Engineer: How does a nanobody grip a site where methionine, tyrosine and histidine lie among charged lysines, so that greasy and polar groups need partners side by side? The target is a flavodoxin domain-containing protein from Thermoplasmata.

The target sequence: MGRTAVIYATGMTKNTKKVAEYIARQIGADIFNLKEITMINTTEYDTIVFGTGIHAGKPYKQLVEYIEKNKDSLVQKRLFLFIECMYNGEKGDAQRDAVAEQLGIQKAVYFNKKADEMNEAGFPKAVDDFIAEL

The starting binder: EVQLLESGGGLVQPGGSLRLSCAASGRTISDLGLAWFRQAPGKERELVSEITDDGYTEYADSVKGRFTISRDNSKNTLYLQMNSLKPEDTAVYYCNAYPPFDIGGPEYWGQGTLVTVSS

Computed backbone of the complex, before any changes:
Amino acid sequence: MGRTAVIYATGMTKNTKKVAEYIARQIGADIFNLKEITMINTTEYDTIVFGTGIHAGKPYKQLVEYIEKNKDSLVQKRLFLFIECMYNGEKGDAQRDAVAEQLGIQKAVYFNKKADEMNEAGFPKAVDDFIAEL
Amino acid sequence: EVQLLESGGGLVQPGGSLRLSCAASGRTISDLGLAWFRQAPGKERELVSEITDDGYTEYADSVKGRFTISRDNSKNTLYLQMNSLKPEDTAVYYCNAYPPFDIGGPEYWGQGTLVTVSS
Repeated sequence: MGRTAVIYATGMTKNTKKVAEYIARQIGADIFNLKEITMINTTEYDTIVFGTGIHAGKPYKQLVEYIEKNKDSLVQKRLFLFIECMYNGEKGDAQRDAVAEQLGIQKAVYFNKKADEMNEAGFPKAVDDFIAEL
Repeated sequence: EVQLLESGGGLVQPGGSLRLSCAASGRTISDLGLAWFRQAPGKERELVSEITDDGYTEYADSVKGRFTISRDNSKNTLYLQMNSLKPEDTAVYYCNAYPPFDIGGPEYWGQGTLVTVSS
């Protein structure tokens, strides 16, 4: 089994960063913040977990630009996406689906602070469900 | 189509307060997400605060506890109450509106209002 990397973009809060750090700790992944590093050698990783938030139904531009620039290096890798979204229900589902389609990543989930169920670390339980699928 | 007009900017001392308004016309805002952005000289435009059509709010870490975003759908207006202002809050503040489902669709922007925090 190859290695996993978590590659994420941040917005106005630290929420996406906190989730990315939690996921990386739980699965033993290397972690990269796109505000801090622009060149990431992915040769050693067969699985990439991307993370972003949303504004106006759009993922953060740092992630969009990274995926576009690095399309060739991502071929054949298992790609997963987590999304921090301010909407729930049908609106949240629609935003998740649209972002997943834009980024070309079929295995996408979203969550936020409004979740009904939280784990002991203070994150929505959906984060643990996402981790179980990795 | 939405037209957005900001007002309420000005010169204020550190520790002071301002209230920004953004009046929308051409369409009701009740089904739109709304946000305030700001751009300081020589810097990229940054998201300051956001409020969903159902009233949920988020704030940039740098303004949380000092700024309060609100909306009044009956007046078709977005507000930003800015307290405990600091020199680093100096920027042009822009009103932003968007339909929440529409990736790649129109975002609407105001022309901005200048806030200067200086002693």

Analyst: All structures and binding effects here are predicted, not measured. Numbering is sequential along each chain, with no antibody scheme. Each mutant is built on and compared with the incumbent, the best binder so far.

Engineer: In the binder's CDR2 loop, Thr52 rests against target Met86 and Tyr87, and Thr57 grazes that methionine. Is threonine 52 to tyrosine, with threonine 57 to isoleucine, deleterious to binding?

Analyst: Yes, it is predicted to be deleterious, so the starting design stays. Binder Tyr52 loses target Tyr87, Ile57 makes no lasting contact, and binder Glu50 and Glu58 come off target Met86. The larger ring may crowd its neighbours.

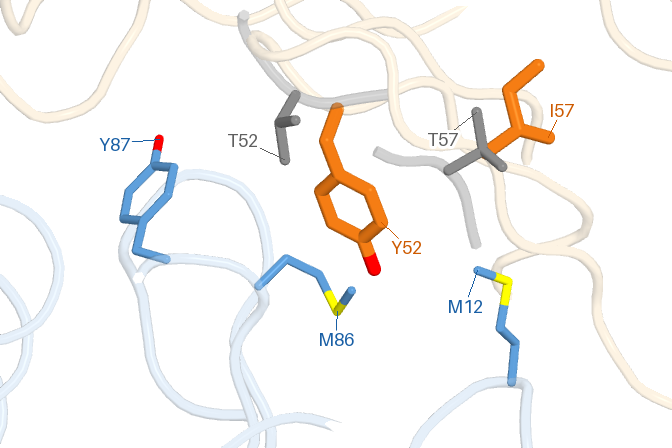
Threonine 52 to tyrosine and threonine 57 to isoleucine, with old side chains gray, new ones orange, and target Met12, Met86 and Tyr87 blue. Here and below, any dashes link polar atoms that lie close in one sampled model; only those that persist from model to model count as bonds in the text.

Engineer: Binder Asp54 brushes target Lys114, and Tyr98, in CDR3, lies against target His55 and Ala56. How would aspartate 54 to methionine plus tyrosine 98 to proline change the interaction?

Analyst: They would weaken it greatly in the prediction. No reliable bound arrangement emerges, so contacts cannot explain it. Proline may distort CDR3, though either change could be responsible.

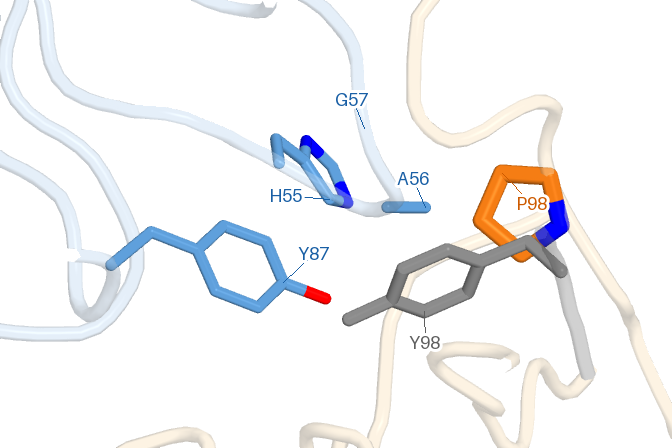
Tyrosine 98 to proline, near target His55, Ala56, Gly57 and Tyr87.

Engineer: Binder Tyr59 skims target Met12 and Thr13, while Ile103 in CDR3 touches target Gly57 and Ala98. Tyrosine 59 to histidine with isoleucine 103 to proline: good idea or bad idea for binding?

Analyst: Good idea; predicted affinity rises, and both changes enter the incumbent. Binder His59 stays peripheral, but Pro103 meets target Lys58, Ala98 and Gln102, its backbone hydrogen-bonding to that lysine. Binder Asp54 gains a salt bridge to target Lys91, although several contacts with target His55 go. Proline plausibly stiffens the loop in a shape that fits the helix.

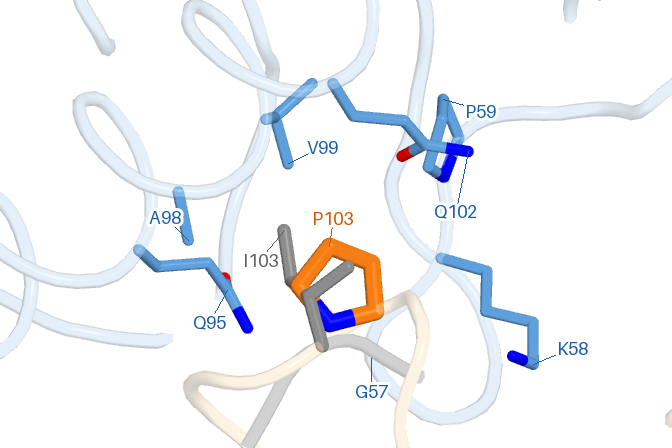
Isoleucine 103 to proline, near target Gly57, Lys58, Ala98 and Gln102.

Engineer: In CDR2, Asp53 hydrogen-bonds to target Tyr87 and pairs with target Lys91; Tyr56 only grazes target Met86 and Lys114. With aspartate 53 to serine and tyrosine 56 to valine, does the binder become less sticky?

Analyst: Yes, it is modelled as less sticky. Binder Ser53 still bonds to target Tyr87, and Val56 remains marginal. The salt bridge from position 53 disappears, which suggests that its charge matters.

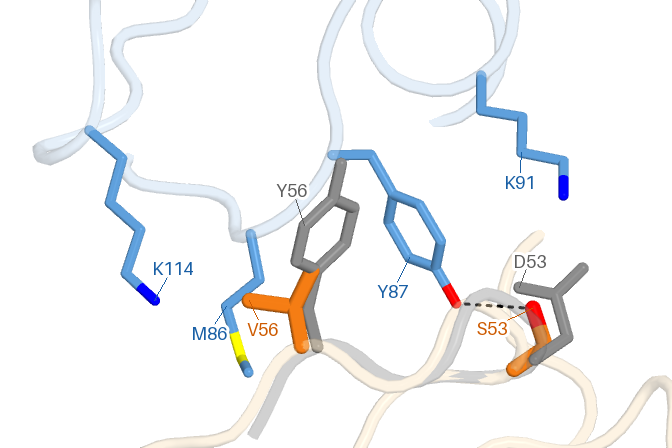
Aspartate 53 to serine and tyrosine 56 to valine, near target Met86, Tyr87, Lys91 and Lys114.

Engineer: Take that aspartate again, along with binder Tyr98, now against target Ala56 and Gly57. If aspartate 53 to phenylalanine and tyrosine 98 to histidine went in, would the complex be more or less stable?

Analyst: Less stable, as computed. Binder Phe53 leans on target Tyr87 and Lys91 without the polar bonds, and His98 reaches only target Ala56. Nonpolar contact probably cannot replace the charge pair, and the smaller ring at 98 may also cost something.

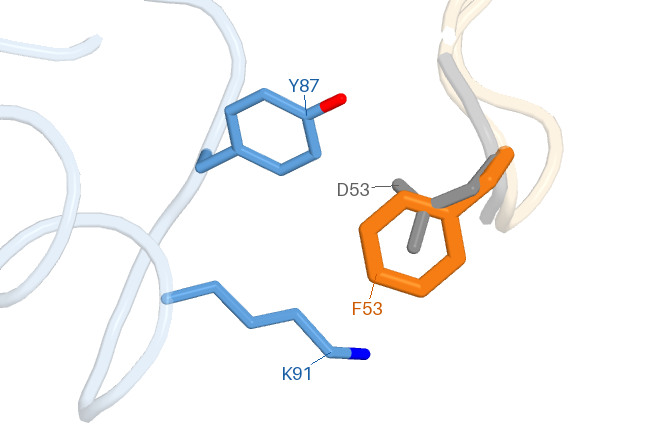
Aspartate 53 to phenylalanine, near target Tyr87 and Lys91.

Engineer: In CDR3, Phe101 nestles against target Tyr87, Lys91, Ala94 and Gln95, and Gly105 brushes target Lys58. Tell me whether phenylalanine 101 to isoleucine with glycine 105 to arginine gains or loses affinity.

Analyst: It loses predicted affinity. Binder Ile101 misses target Gln95, Arg105 finds no steady partner, and Pro103 loses its packing. A branched side chain may fit poorly, or arginine may be unwelcome near target Lys58.

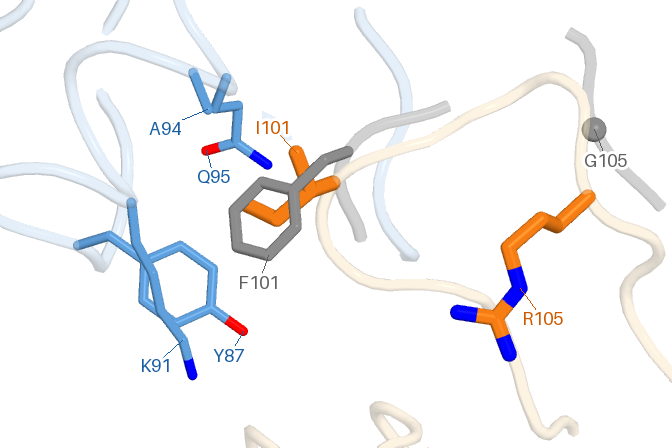
Phenylalanine 101 to isoleucine and glycine 105 to arginine, with target Tyr87, Lys91, Ala94 and Gln95.

Engineer: Binder Asn96 just reaches target Ala56; Pro100 sits on target Tyr87, its backbone bonded to target Gln95. Is asparagine 96 to arginine with proline 100 to alanine deleterious?

Analyst: Yes, severely so in the prediction. Binder Ala100 retains proline's contacts. Arg96 bonds to the backbone of target Ala56 but brings positive charge near target Lys58. Repulsion, a looser loop, or both could be responsible.

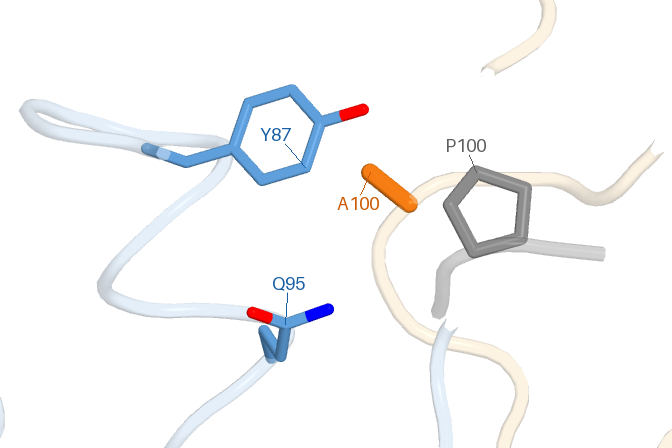
Proline 100 to alanine, near target Tyr87 and Gln95.

Engineer: Binder His59 skims target Met12 and Thr13, and Tyr98 still covers target Ala56 and Gly57. How would histidine 59 to tyrosine plus tyrosine 98 to phenylalanine change the interaction?

Analyst: They likely wouldn't change predicted binding, so the incumbent stays. Both positions keep their contacts. The hydroxyl at 98 looks dispensable, and restoring Tyr59 without apparent cost points to Pro103 as the source of the earlier gain.

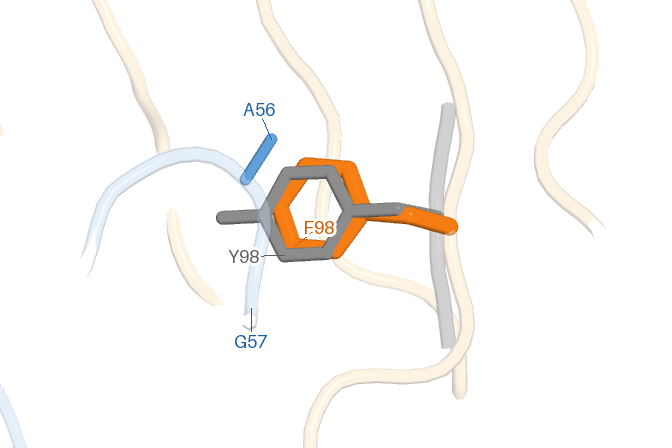
Tyrosine 98 to phenylalanine, near target Ala56 and Gly57.

Engineer: Binder Pro103 engages target Lys58, Ala98 and Gln102, with Gly104 grazing the lysine. Proline 103 to aspartate and glycine 104 to phenylalanine: good idea or bad idea?

Analyst: Bad idea; predicted binding drops sharply, leaving no trustworthy structure to inspect. The turn may need proline's rigidity and glycine's backbone freedom.

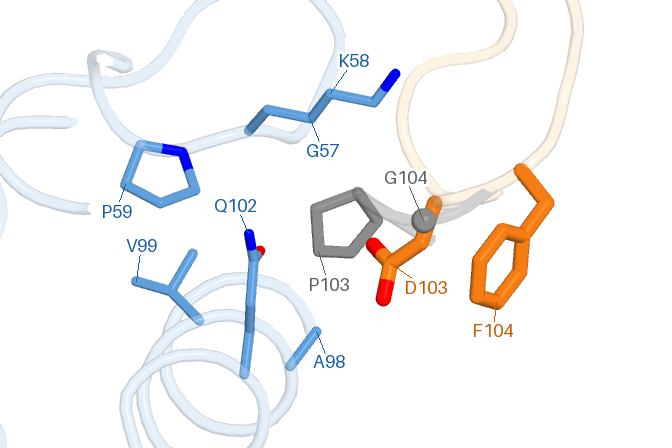
Proline 103 to aspartate and glycine 104 to phenylalanine, near target Lys58, Ala98, Val99 and Gln102.

Engineer: Binder Glu50 bonds to the backbone of target Ala56 and touches target Met86, while Phe101 lies between target Tyr87 and the helix. With glutamate 50 to valine and phenylalanine 101 to glutamate, is the binder less sticky?

Analyst: Yes, it is expected to be far less sticky, and its placement becomes uncertain. Valine cannot make that hydrogen bond, and burying a charge where the ring sits is probably costly.

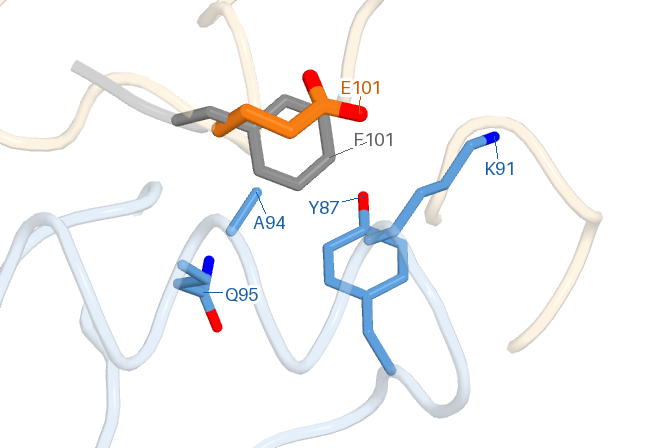
Phenylalanine 101 to glutamate, near target Tyr87, Lys91, Ala94 and Gln95.

Engineer: Binder Phe101 still occupies that patch, with Gly105 beside target Lys58. If phenylalanine 101 to methionine and glycine 105 to tyrosine went in, would the complex be more or less stable?

Analyst: More stable, as modelled, and both are carried forward. Binder Met101 touches target Tyr87, Lys91 and Gln95, while Tyr105 has no persistent contact. Elsewhere, binder Glu50 gains a hydrogen bond to target His55 and Asp61 one to the backbone of target Lys14, but Asp54 loses its salt bridge. Flexible, nonpolar methionine seems to suit the patch, though the local contacts don't explain the gain.

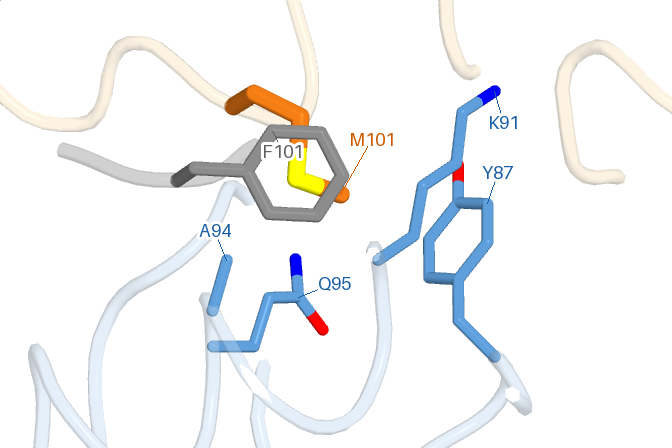
Phenylalanine 101 to methionine, near target Tyr87, Lys91, Ala94 and Gln95.

Engineer: Binder Tyr56 now rests on target Met86 and Lys114. Glu107, in CDR3, bonds to target His55, touches Ala56 and pairs with Lys58. Tell me whether tyrosine 56 to isoleucine with glutamate 107 to aspartate gains or loses affinity.

Analyst: It loses computed affinity. Binder Ile56 keeps only target Met86, and Asp107 only the salt bridge. Aspartate is probably too short to reach target His55 and Ala56 as well.

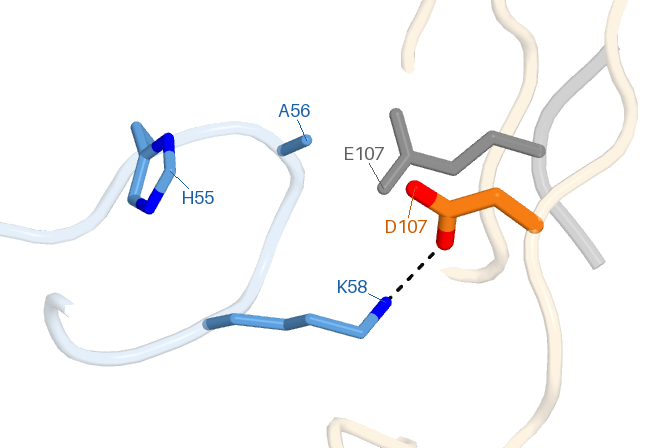
Glutamate 107 to aspartate, near target His55, Ala56 and Lys58.

Engineer: Binder Asp53 holds target Tyr87 and Lys91. Binder Glu58 touches target Met86 and pairs with Lys113, though near the target's acidic Glu84. Is aspartate 53 to isoleucine with glutamate 58 to isoleucine deleterious?

Analyst: Yes, it is predicted to be highly deleterious, with no dependable bound geometry. Removing both acids presumably deprives the target lysines of their partners.

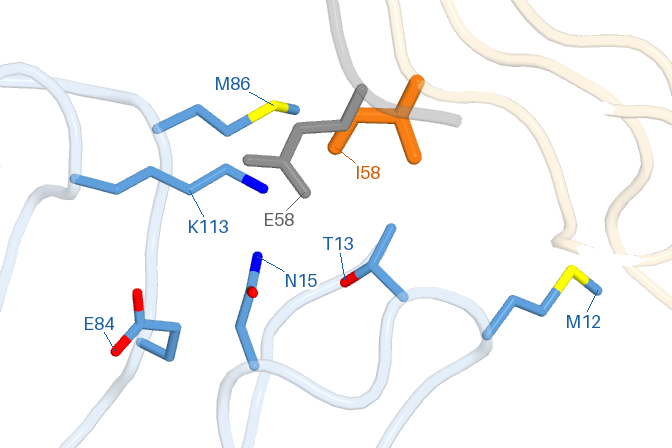
Glutamate 58 to isoleucine, near target Met12, Glu84, Met86 and Lys113.

Engineer: Binder Met101 contacts target Tyr87, Lys91 and Gln95, and Glu107 spans target His55, Ala56 and Lys58. How would methionine 101 to phenylalanine plus glutamate 107 to tryptophan change the interaction?

Analyst: They would strengthen it in the prediction, making this mutant the incumbent. Binder Phe101 regains target Ala94. Trp107 covers target His55, Ala56 and Lys58 and hydrogen-bonds to the alanine's backbone. Its broad ring may more than repay the lost salt bridge, though the two changes aren't separated.

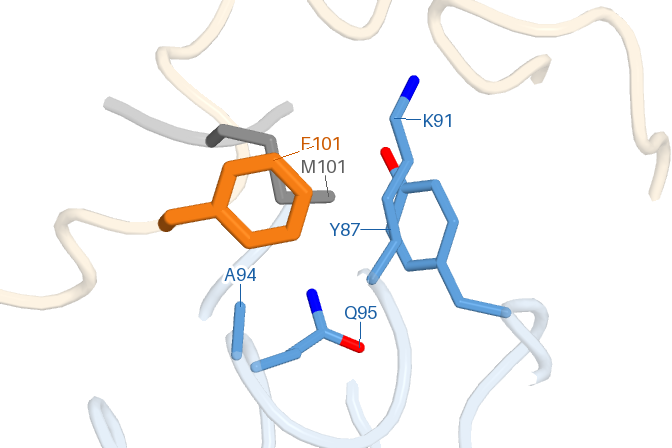
Methionine 101 to phenylalanine, near target Tyr87, Lys91, Ala94 and Gln95.

Engineer: Binder Tyr98 lies over target Ala56 and Gly57, and Tyr105 now bonds through its backbone to target Lys58. Tyrosine 98 to phenylalanine with tyrosine 105 to glycine: good idea or bad idea?

Analyst: Neither, really. Predicted binding holds steady, and the incumbent stays. Binder Phe98 covers the same residues and Gly105 keeps the backbone bond, so the ring at 105 appears unnecessary in this setting.

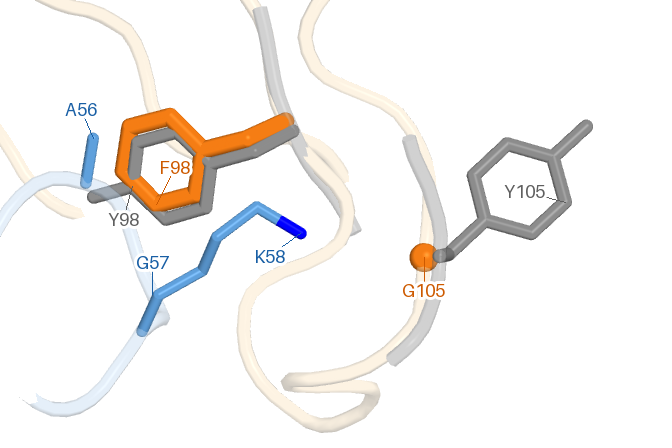
Tyrosine 98 to phenylalanine and tyrosine 105 to glycine, near target Ala56, Gly57 and Lys58.

Engineer: Binder Glu50 reaches target Met86 and the Ala56 backbone, and Tyr98 sits as before. With glutamate 50 to aspartate and tyrosine 98 to valine, does the binder become less sticky?

Analyst: Yes, less sticky by prediction. Binder Asp50 keeps the hydrogen bond but loses target Met86, and Val98 hardly reaches the target loop. Both side chains may be too short.

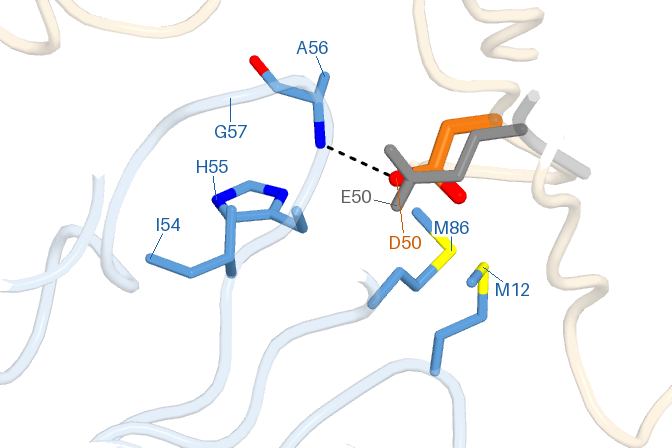
Glutamate 50 to aspartate, near target His55, Ala56 and Met86.

Engineer: Which design comes out best overall?

Analyst: The one carrying tyrosine 59 to histidine, isoleucine 103 to proline, glycine 105 to tyrosine and glutamate 107 to tryptophan. Its predicted binding is far better than the starting design's, and its interface is confidently modelled.

Its sequence: EVQLLESGGGLVQPGGSLRLSCAASGRTISDLGLAWFRQAPGKERELVSEITDDGYTEHADSVKGRFTISRDNSKNTLYLQMNSLKPEDTAVYYCNAYPPFDPGYPWYWGQGTLVTVSS

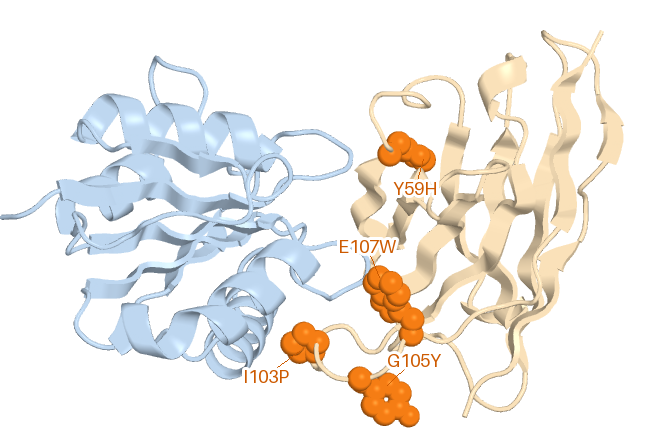
The whole final complex, target pale blue and binder pale orange, with side chains that differ from the start as orange spheres.

Engineer: What does this target want from a binder?

Analyst: The changes come in pairs, so individual preferences are inferences. In CDR3, the predictions favor tyrosine or phenylalanine at 98 and tryptophan at 107, against the target loop from His55 to Lys58. They favor phenylalanine or methionine at 101, between target Tyr87 and the helix, and proline at 103, beside target Ala98 and Gln102.

In CDR2 they favor acids: Asp53 for target Tyr87 and Lys91, Glu58 for target Lys113, and Glu50 to span target Ala56 and Met86. Binder positions 59 and 105 allow some variation.

The predictions disfavor removing or shortening those acids, adding bulk at 52, shrinking 98, putting isoleucine or glutamate at 101, placing arginine near target Lys58, and replacing the proline and glycine at 103 and 104.